# Tuning a nanobody against an AcrR-family regulator

The target, an AcrR-family DNA-binding transcriptional regulator from Actinomycetes: MSVRRPHRRHGGRRTQQERRSATQARLLEATAEALADLGWAGLSTTEVSRRAGVSRGAQQHHYPTKMELVAAALEHLLNRLRDEYQQAYAALPDERRNVAGALDLFWEMLRQPPAIALLELALAGRTDETLRGLSADLNERVVAIIKEVFHELFPESLPEEMVDTTIRALFALLVGLSLQNSLDNDAHGHQAAVLAQVKAVANLLIPDDKGAAP

The starting nanobody: QVQLQESGGGLVQTGGSLRLSCKASGRTFSYNAIAWSRQAPGKQREFVASIGYDGWLTYYSGSVKGRFTVSRDNAKETVYLQMNDLKPEDSAVYYCAAIEVSTEEGSLSPYMYWGRGTQVTVSS

Predicted complex (target, then binder):
Amino acid sequence: MSVRRPHRRHGGRRTQQERRSATQARLLEATAEALADLGWAGLSTTEVSRRAGVSRGAQQHHYPTKMELVAAALEHLLNRLRDEYQQAYAALPDERRNVAGALDLFWEMLRQPPAIALLELALAGRTDETLRGLSADLNERVVAIIKEVFHELFPESLPEEMVDTTIRALFALLVGLSLQNSLDNDAHGHQAAVLAQVKAVANLLIPDDKGAAP
Amino acid sequence: QVQLQESGGGLVQTGGSLRLSCKASGRTFSYNAIAWSRQAPGKQREFVASIGYDGWLTYYSGSVKGRFTVSRDNAKETVYLQMNDLKPEDSAVYYCAAIEVSTEEGSLSPYMYWGRGTQVTVSS
């Protein structure tokens, strides 16, 4: 899924289609924010409309149900996370543009409200039948996006079969660590040591620079 | 076309604090990560800190981690660098830069717009 390029931003010349797209974006952004703040159980279409500054009629026209809002907001949110990650990686200094730096950024992202909201939604799908289809698809979509970004950052660094299993292993480890930290706010102080081990293992599989220092 | 403006530099004693600001005079903060770099006389420019567009991702060089904090306020289109426990080694011209990944014709080619810089001088 490619990042969409912004179109012309001249305020007085936007088409009716572009105005509707802006309203949709506000609704989707408000949904992601509300999900992060309130969780699935606390989310309502009324609260989303309030946060977006959009009338209930306009909200109902674009996304009539909570499920439709959330499904569309997930696509929107994943695209924003991917875009921010790619730009943040590009902003790293040269010596940090490696698998360890990539993992540090990914760990930072997993601790942010939008990532926590995705985790909460995935867990809710285990027991809420209305969410099960969405939650089952969410994990595969996240893995697919991580693989896409991995191929951009570290092309031909691993055989393709190994890429899938490596990504799934790292994702499971880091999500598990994030969950543990959420339960006790890292009260036992293990986060840094565990993350260091994850990075050390990842570096063995995906070395930084194969050439010796000049 | 896009111009970044740093402010908040000055003279400060060792152990002191300063807060730098980076503000755009055009449309630079839509979907841009912002990086802070610094350059002391006779030295290469070095990375200090960065922050992603939504403010979710930050990164710090080892020399400033724990002492500096980067943040942003997108409503004001401003990025901040809070610098605490300043040392003489922190003396430099500080620059902010916007990171833009090119979306033209299927090429991803990141490039940066730089500000004019603000001087920070930390006395012993």

The site was a mostly helical surface, taking in target residues 77–114 and 151–155, with both charged and nonpolar side chains. Numbering runs sequentially along each chain, without an antibody scheme. All structures, gains and losses here were computed, and none was measured. Each variant was made from and compared with the parent, the best design up to that point.

## 1. Asp54Glu

This CDR2 swap gave a large predicted gain in affinity. The starting nanobody could not be placed reliably on the target, but Glu54 formed a salt bridge with the target's Arg80, lay against Arg80 and Glu84, and made a backbone hydrogen bond to Glu84. Glutamate's extra methylene may have brought the same negative charge within better reach of the arginine. This variant became the parent.

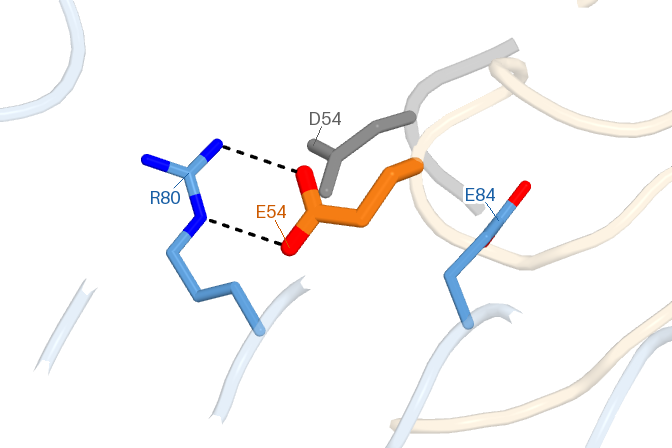
Asp54Glu beside the target's Arg80 and Glu84, with the old side chain in gray, the new one in orange and target residues in blue. Here and below, any dashes link polar atoms that lie close in one sampled model; the discussion ignores those that don't recur across predictions.

## 2. Thr103Val

Predicted affinity was essentially unchanged. In CDR3, threonine and the similarly shaped valine both rested against the target's Glu152, suggesting that the hydroxyl contributed little. The binder's Leu108 lost touch with the target's Ala90, and the parent was kept.

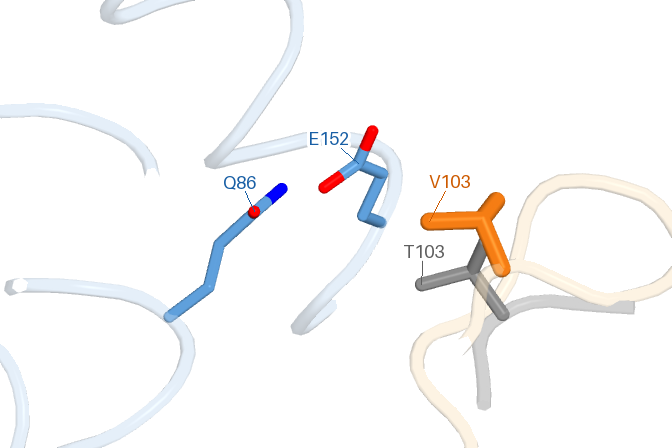
Thr103Val with the target's Gln86 and Glu152.

## 3. Tyr53Arg/Tyr59Met

Together, these CDR2 swaps were expected to reduce affinity sharply. Arg53 gained a salt bridge to the target's Asp83 but lost tyrosine's backbone hydrogen bond to Gln87. Tyr59 had lain against the target's Leu92, Pro93 and Arg96, hydrogen bonding to the last, whereas methionine reached only Leu92 and Leu105. The binder's Gly55 also lost its backbone bond to the target's Glu84. Either swap could have been responsible.

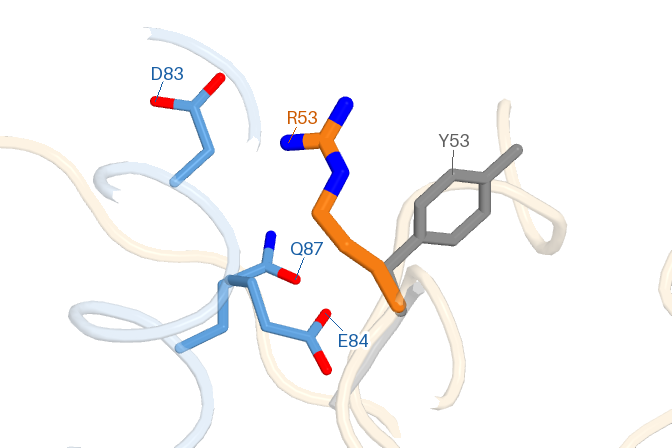
Tyr53Arg with the target's Asp83, Glu84 and Gln87.

## 4. Glu54His

The result was a predicted loss. Histidine kept the contacts with the target's Arg80 and Glu84, but the salt bridge to Arg80 became a hydrogen bond. A mostly neutral ring probably made a weaker partner for arginine than a carboxylate did.

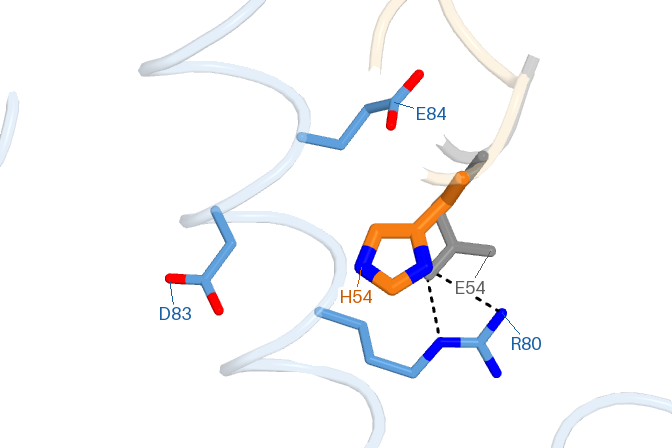
Glu54His with the target's Arg80, Asp83 and Glu84.

## 5. Leu57Val

Shortening this CDR2 side chain brought a large predicted loss. Leucine had nestled among the target's Glu84, Tyr85, Ala88, Glu108 and Met109, and valine gave up Tyr85 while picking up Leu105. Despite new contacts from its neighbours, the binder's Tyr59 lost the target's Pro93, and its Leu108 lost Ala90 and a backbone hydrogen bond with Glu152. Leucine's reach may have helped seat the whole nanobody.

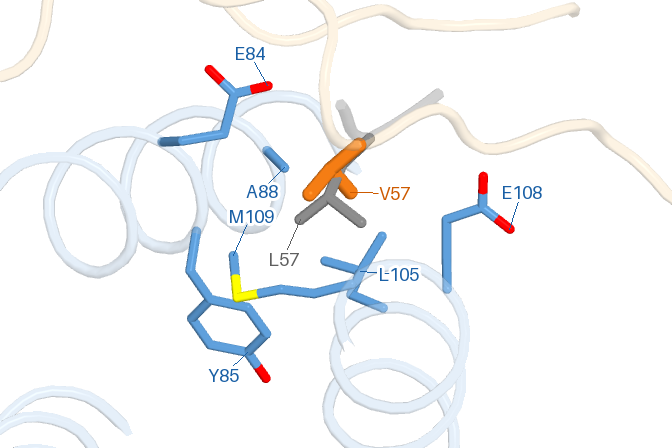
Leu57Val among the target's Glu84, Tyr85, Ala88, Leu105, Glu108 and Met109.

## 6. Tyr31Ser/Gly52His

Predicted affinity fell steeply, and no reliable binding position emerged. In the parent, Tyr31 of CDR1 made a backbone hydrogen bond to the target's Gln87, while Gly52 of CDR2 just grazed Glu84 and Gln87. Histidine might have crowded that helix, though the swaps were not tested separately.

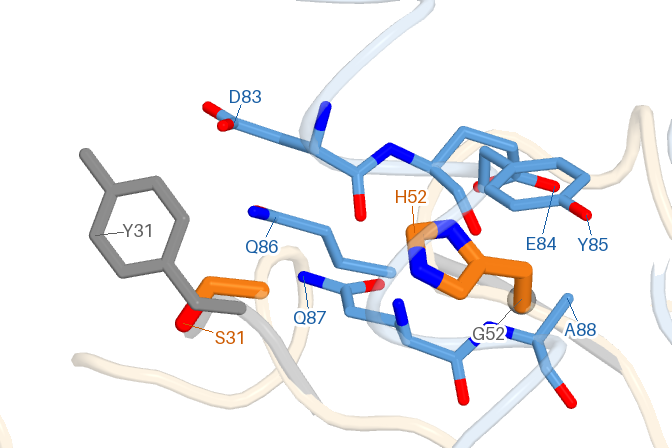
Tyr31Ser/Gly52His laid onto the parent's pose, beside target residues Asp83 through Ala88.

## 7. Tyr59Trp

The larger ring was expected to reduce affinity substantially. Tryptophan touched the target's Leu92, Asp104 and Leu105, but gave up tyrosine's contacts with Pro93 and Arg96, including the hydrogen bond. Being aromatic was apparently insufficient, and tyrosine's shape and hydroxyl seemed better matched to this spot.

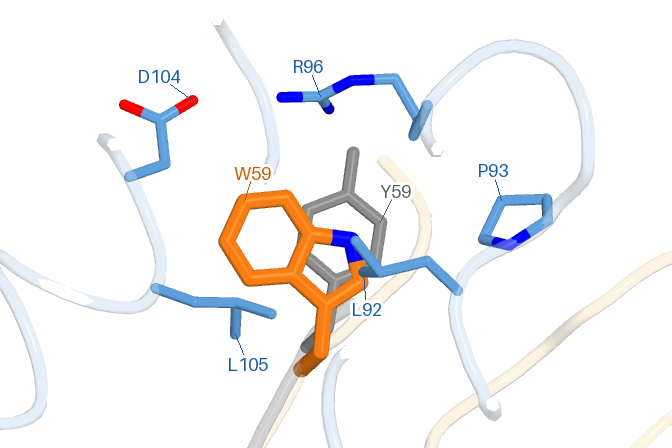
Tyr59Trp with the target's Leu92, Pro93, Arg96, Asp104 and Leu105.

## 8. Tyr31Ile/Tyr59Arg

This pair produced a large predicted loss and left the nanobody's placement uncertain. Arg59 would have brought a positive charge near the target's Arg96, where tyrosine had made a hydrogen bond. Repulsion was plausible, but so was a cost from Ile31, at the position that had bonded to the target's Gln87.

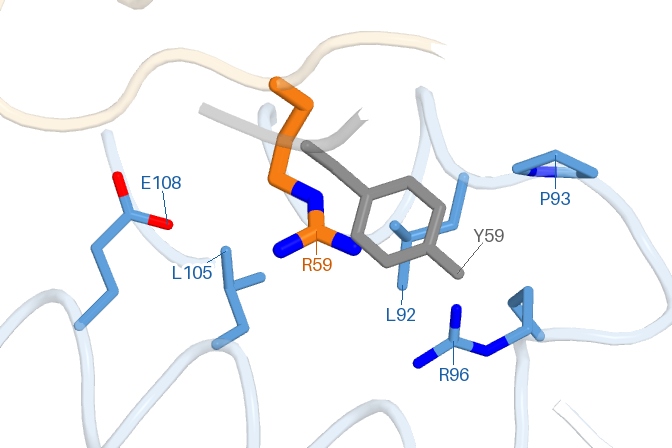
Tyr59Arg with the target's Leu92, Pro93, Arg96, Leu105 and Glu108.

## 9. Tyr53Phe/Leu108Ser

A steep predicted loss followed, with no dependable model of the complex. Tyr53 had made backbone hydrogen bonds to the target's Glu84 and Gln87. Leu108, in CDR3, had covered the target's Gln86, Tyr89, Ala90 and Leu153. Small, polar serine would fill that largely nonpolar patch poorly, although Phe53 may also have contributed.

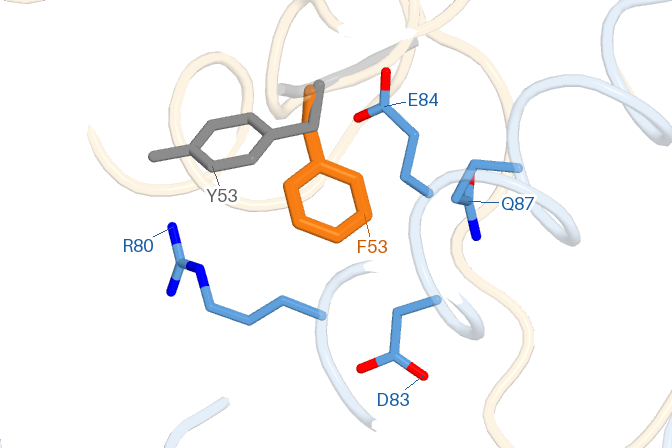
Tyr53Phe with the target's Arg80, Asp83, Glu84 and Gln87.

## 10. Ile99Arg

This CDR3 swap was expected to reduce affinity greatly. Isoleucine had sat against the target's Ala90 and Ala91. Arginine hydrogen bonded to the Ala90 backbone, but lost Ala91 and came near the target's positively charged Arg97. The nanobody shifted, and its Leu108 lost the target's Leu153 and the backbone bond with Glu152. The flat alanine surface seemed to suit a compact hydrophobic residue better.

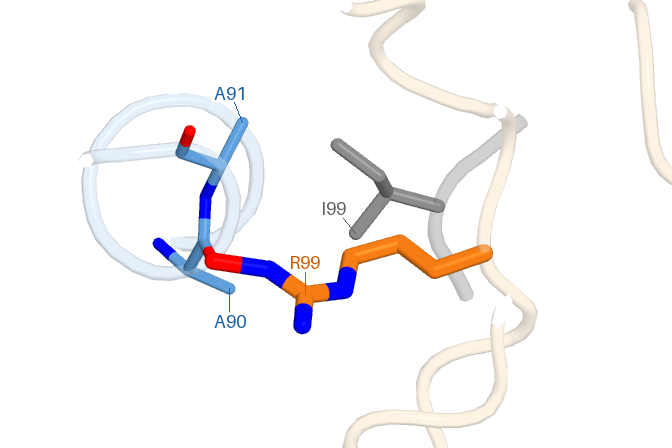
Ile99Arg with the target's Ala90 and Ala91.

## 11. Glu54Arg

Reversing the charge gave a large predicted loss. Arg54 found a salt bridge with the target's Glu29, but placed its positive charge beside Arg80, glutamate's former partner. The binder's Leu108 also lost its backbone bond with the target's Glu152. Attraction turning into repulsion probably outweighed the new pairing.

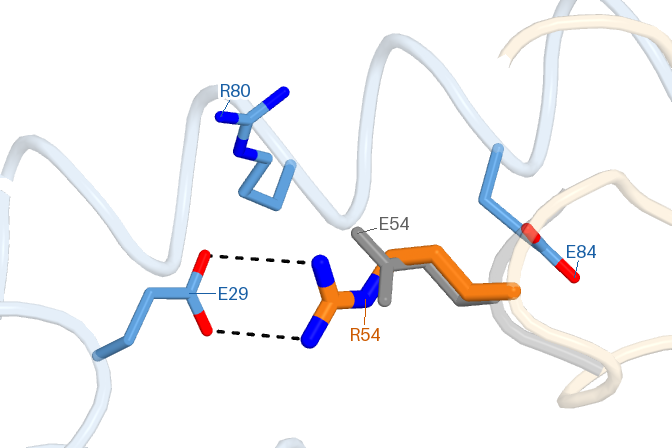
Glu54Arg with the target's Glu29, Arg80 and Glu84.

## 12. Tyr31Lys

Lysine here was expected to enhance affinity, and the variant became the parent. The backbone hydrogen bond to the target's Gln87 remained, and the binder's Val101 gained a contact with the target's Gln86. Lysine itself made no new contact, so the reason for the gain was unclear.

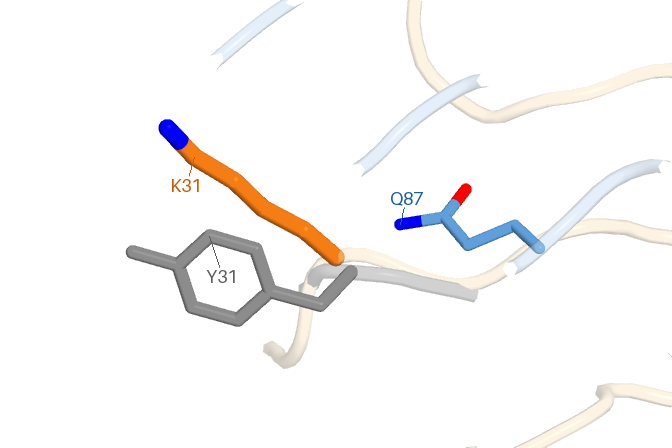
Tyr31Lys with the target's Gln87.

## 13. Glu54Phe

Predicted affinity dropped sharply. Phenylalanine lay against the target's Arg80 and Glu84 and kept the backbone hydrogen bond, but could not form the salt bridge. The binder's Val101 also lost the target's Gln86. Bulk alone seemed a poor substitute for a polar partner to Arg80.

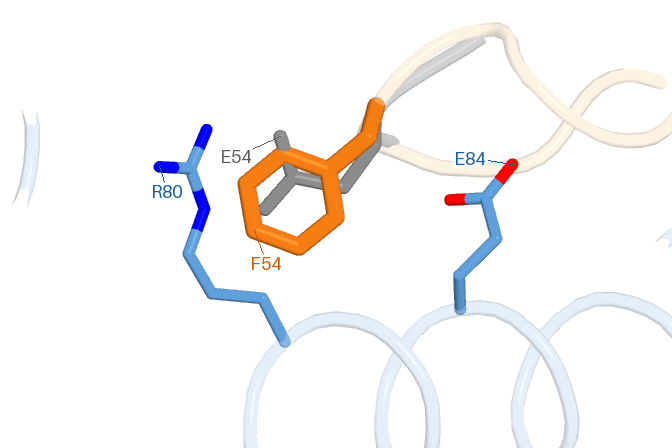
Glu54Phe with the target's Arg80 and Glu84.

## 14. Glu54Lys

The predicted loss was large. Like arginine, lysine traded the salt bridge with the target's Arg80 for one with Glu29. The binder's Tyr53 gained contact with the target's Asp83 and Glu84 but lost its bond to Gln87, while Val101 and Thr103 in CDR3 lost contacts too. Again, Glu29 appeared unable to replace Arg80.

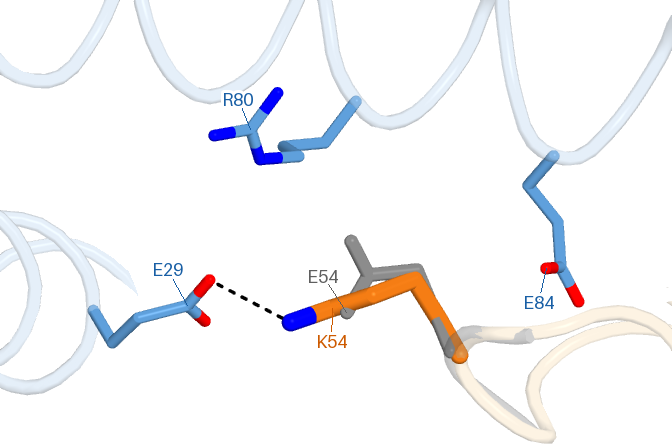
Glu54Lys with the target's Glu29, Arg80 and Glu84.

## 15. Trp56Glu/Leu108Val

These swaps were expected to reduce affinity markedly, and the nanobody could no longer be placed with confidence. Trp56, in CDR2, had spread across the target's Arg80, Leu81, Glu84 and Pro114. Glutamate would shrink that cover and add negative charge near Glu84, while Val108 would reach less far toward the target's Tyr89 and Leu153. Their separate costs remained unknown.

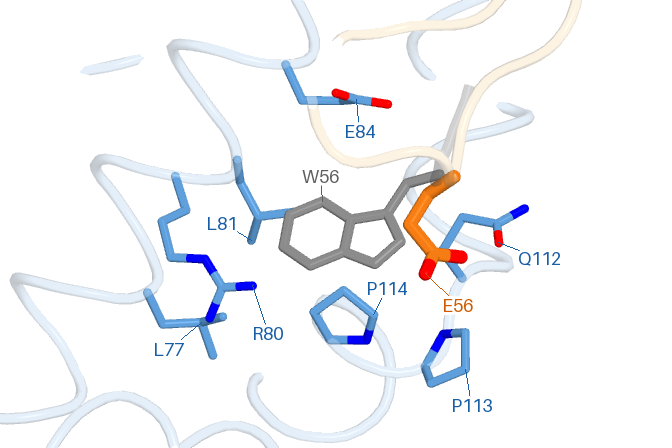
Trp56Glu laid onto the parent's pose, with the target's Arg80, Leu81, Glu84, Gln112 and Pro114.

## 16. Asn32Leu/Tyr53Phe

The combination gave a large predicted loss. Asn32, in CDR1, had only brushed the target's Gln87, and leucine made no consistent contact. The nanobody adopted a different pose, with Phe53 at the target's Ala196 and Gln197 instead of Glu84 and Gln87. The contacts did not reveal which swap prompted the move.

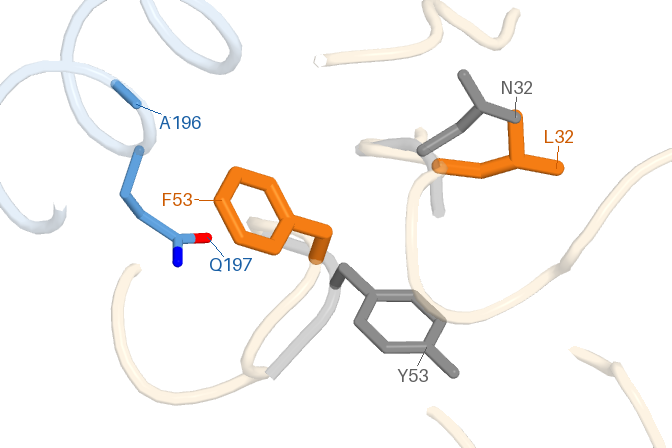
Asn32Leu/Tyr53Phe with the parent laid onto the new pose, beside the target's Ala196 and Gln197.

## 17. Glu54Asn

Asparagine was expected to reduce affinity. It hydrogen bonded to the target's Arg80 and Glu84 but lacked the salt bridge, and the binder's Ile99 and Val101 lost the target's Ala90 and Gln86, respectively. As with histidine, a neutral hydrogen bond to Arg80 seemed a partial substitute. Why the equally short, charged aspartate had fared so poorly in the starting design remained uncertain.

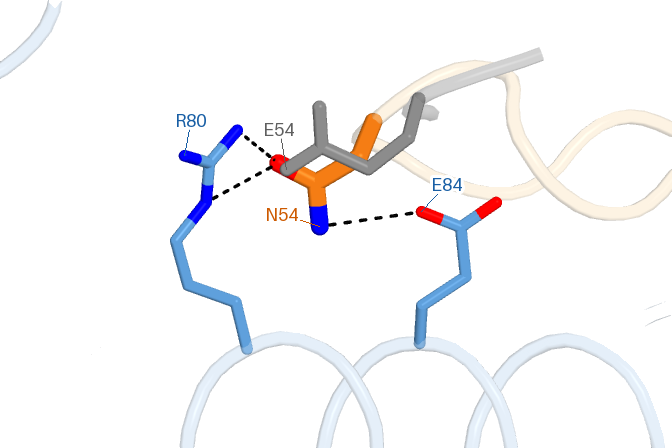
Glu54Asn with the target's Arg80 and Glu84.

## 18. Tyr53Pro/Ser107Val

This pair gave a predicted gain and was carried forward. Pro53 rested against the target's Glu84 and Gln87, replacing tyrosine's backbone hydrogen bonds. In CDR3, Ser107 had hardly reached the target's Glu152, whereas valine met Pro155. The binder's Ser50 and Leu57 gained the target's Ala91 and Leu105, respectively, though Gly55 lost its bond to Glu84 and Val101 lost Gln86. A stiffer CDR2 or added nonpolar contact could have helped, but neither swap was tested alone.

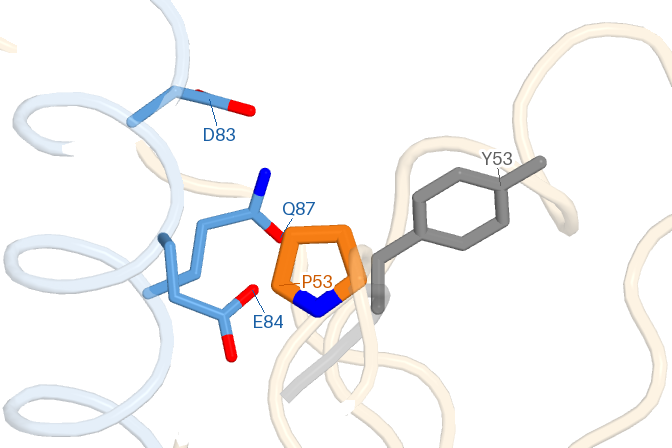
Tyr53Pro with the target's Asp83, Glu84 and Gln87.

## What this target wants from a binder

The best design combined Tyr31Lys/Tyr53Pro/Asp54Glu/Ser107Val, with a confidently modelled interface and a large predicted gain over the start.

Its sequence: QVQLQESGGGLVQTGGSLRLSCKASGRTFSKNAIAWSRQAPGKQREFVASIGPEGWLTYYSGSVKGRFTVSRDNAKETVYLQMNDLKPEDSAVYYCAAIEVSTEEGVLSPYMYWGRGTQVTVSS

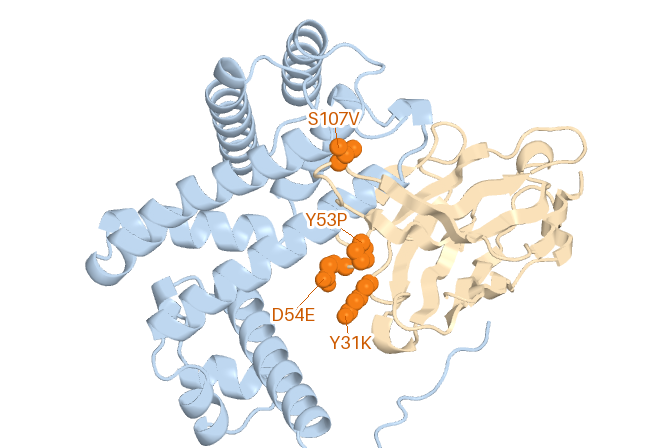
The final complex, with the target in pale blue, the binder in pale orange and side chains that differ from the start as orange spheres.

The predictions favored an interface centred on CDR2. Binder position 54 preferred glutamate, paired with the target's Arg80. Position 57 preferred leucine to valine in the hollow by the target's Tyr85, Ala88 and Met109, and position 59 preferred tyrosine against Leu92, Pro93 and Arg96. Backbone hydrogen bonds linked CDR2 to the target's Glu84 and CDR1 to Gln87, with lysine favored at binder position 31.

Nonpolar side chains supplied much of the rest: Ile99 by the target's Ala91, Trp56 over Leu81 and Pro114, and Leu108 against Tyr89, Ala90 and Leu153. The evidence for Trp56 and Leu108, as for Pro53 and Val107, came only from paired swaps and modelled contacts. Binder position 103 tolerated either threonine or valine.

The predictions argued against positive charge at binder positions 54 and 99, a shorter side chain at 57, and tryptophan at 59. A new salt bridge or hydrogen bond was no guarantee of a predicted gain when it came at the cost of existing contacts.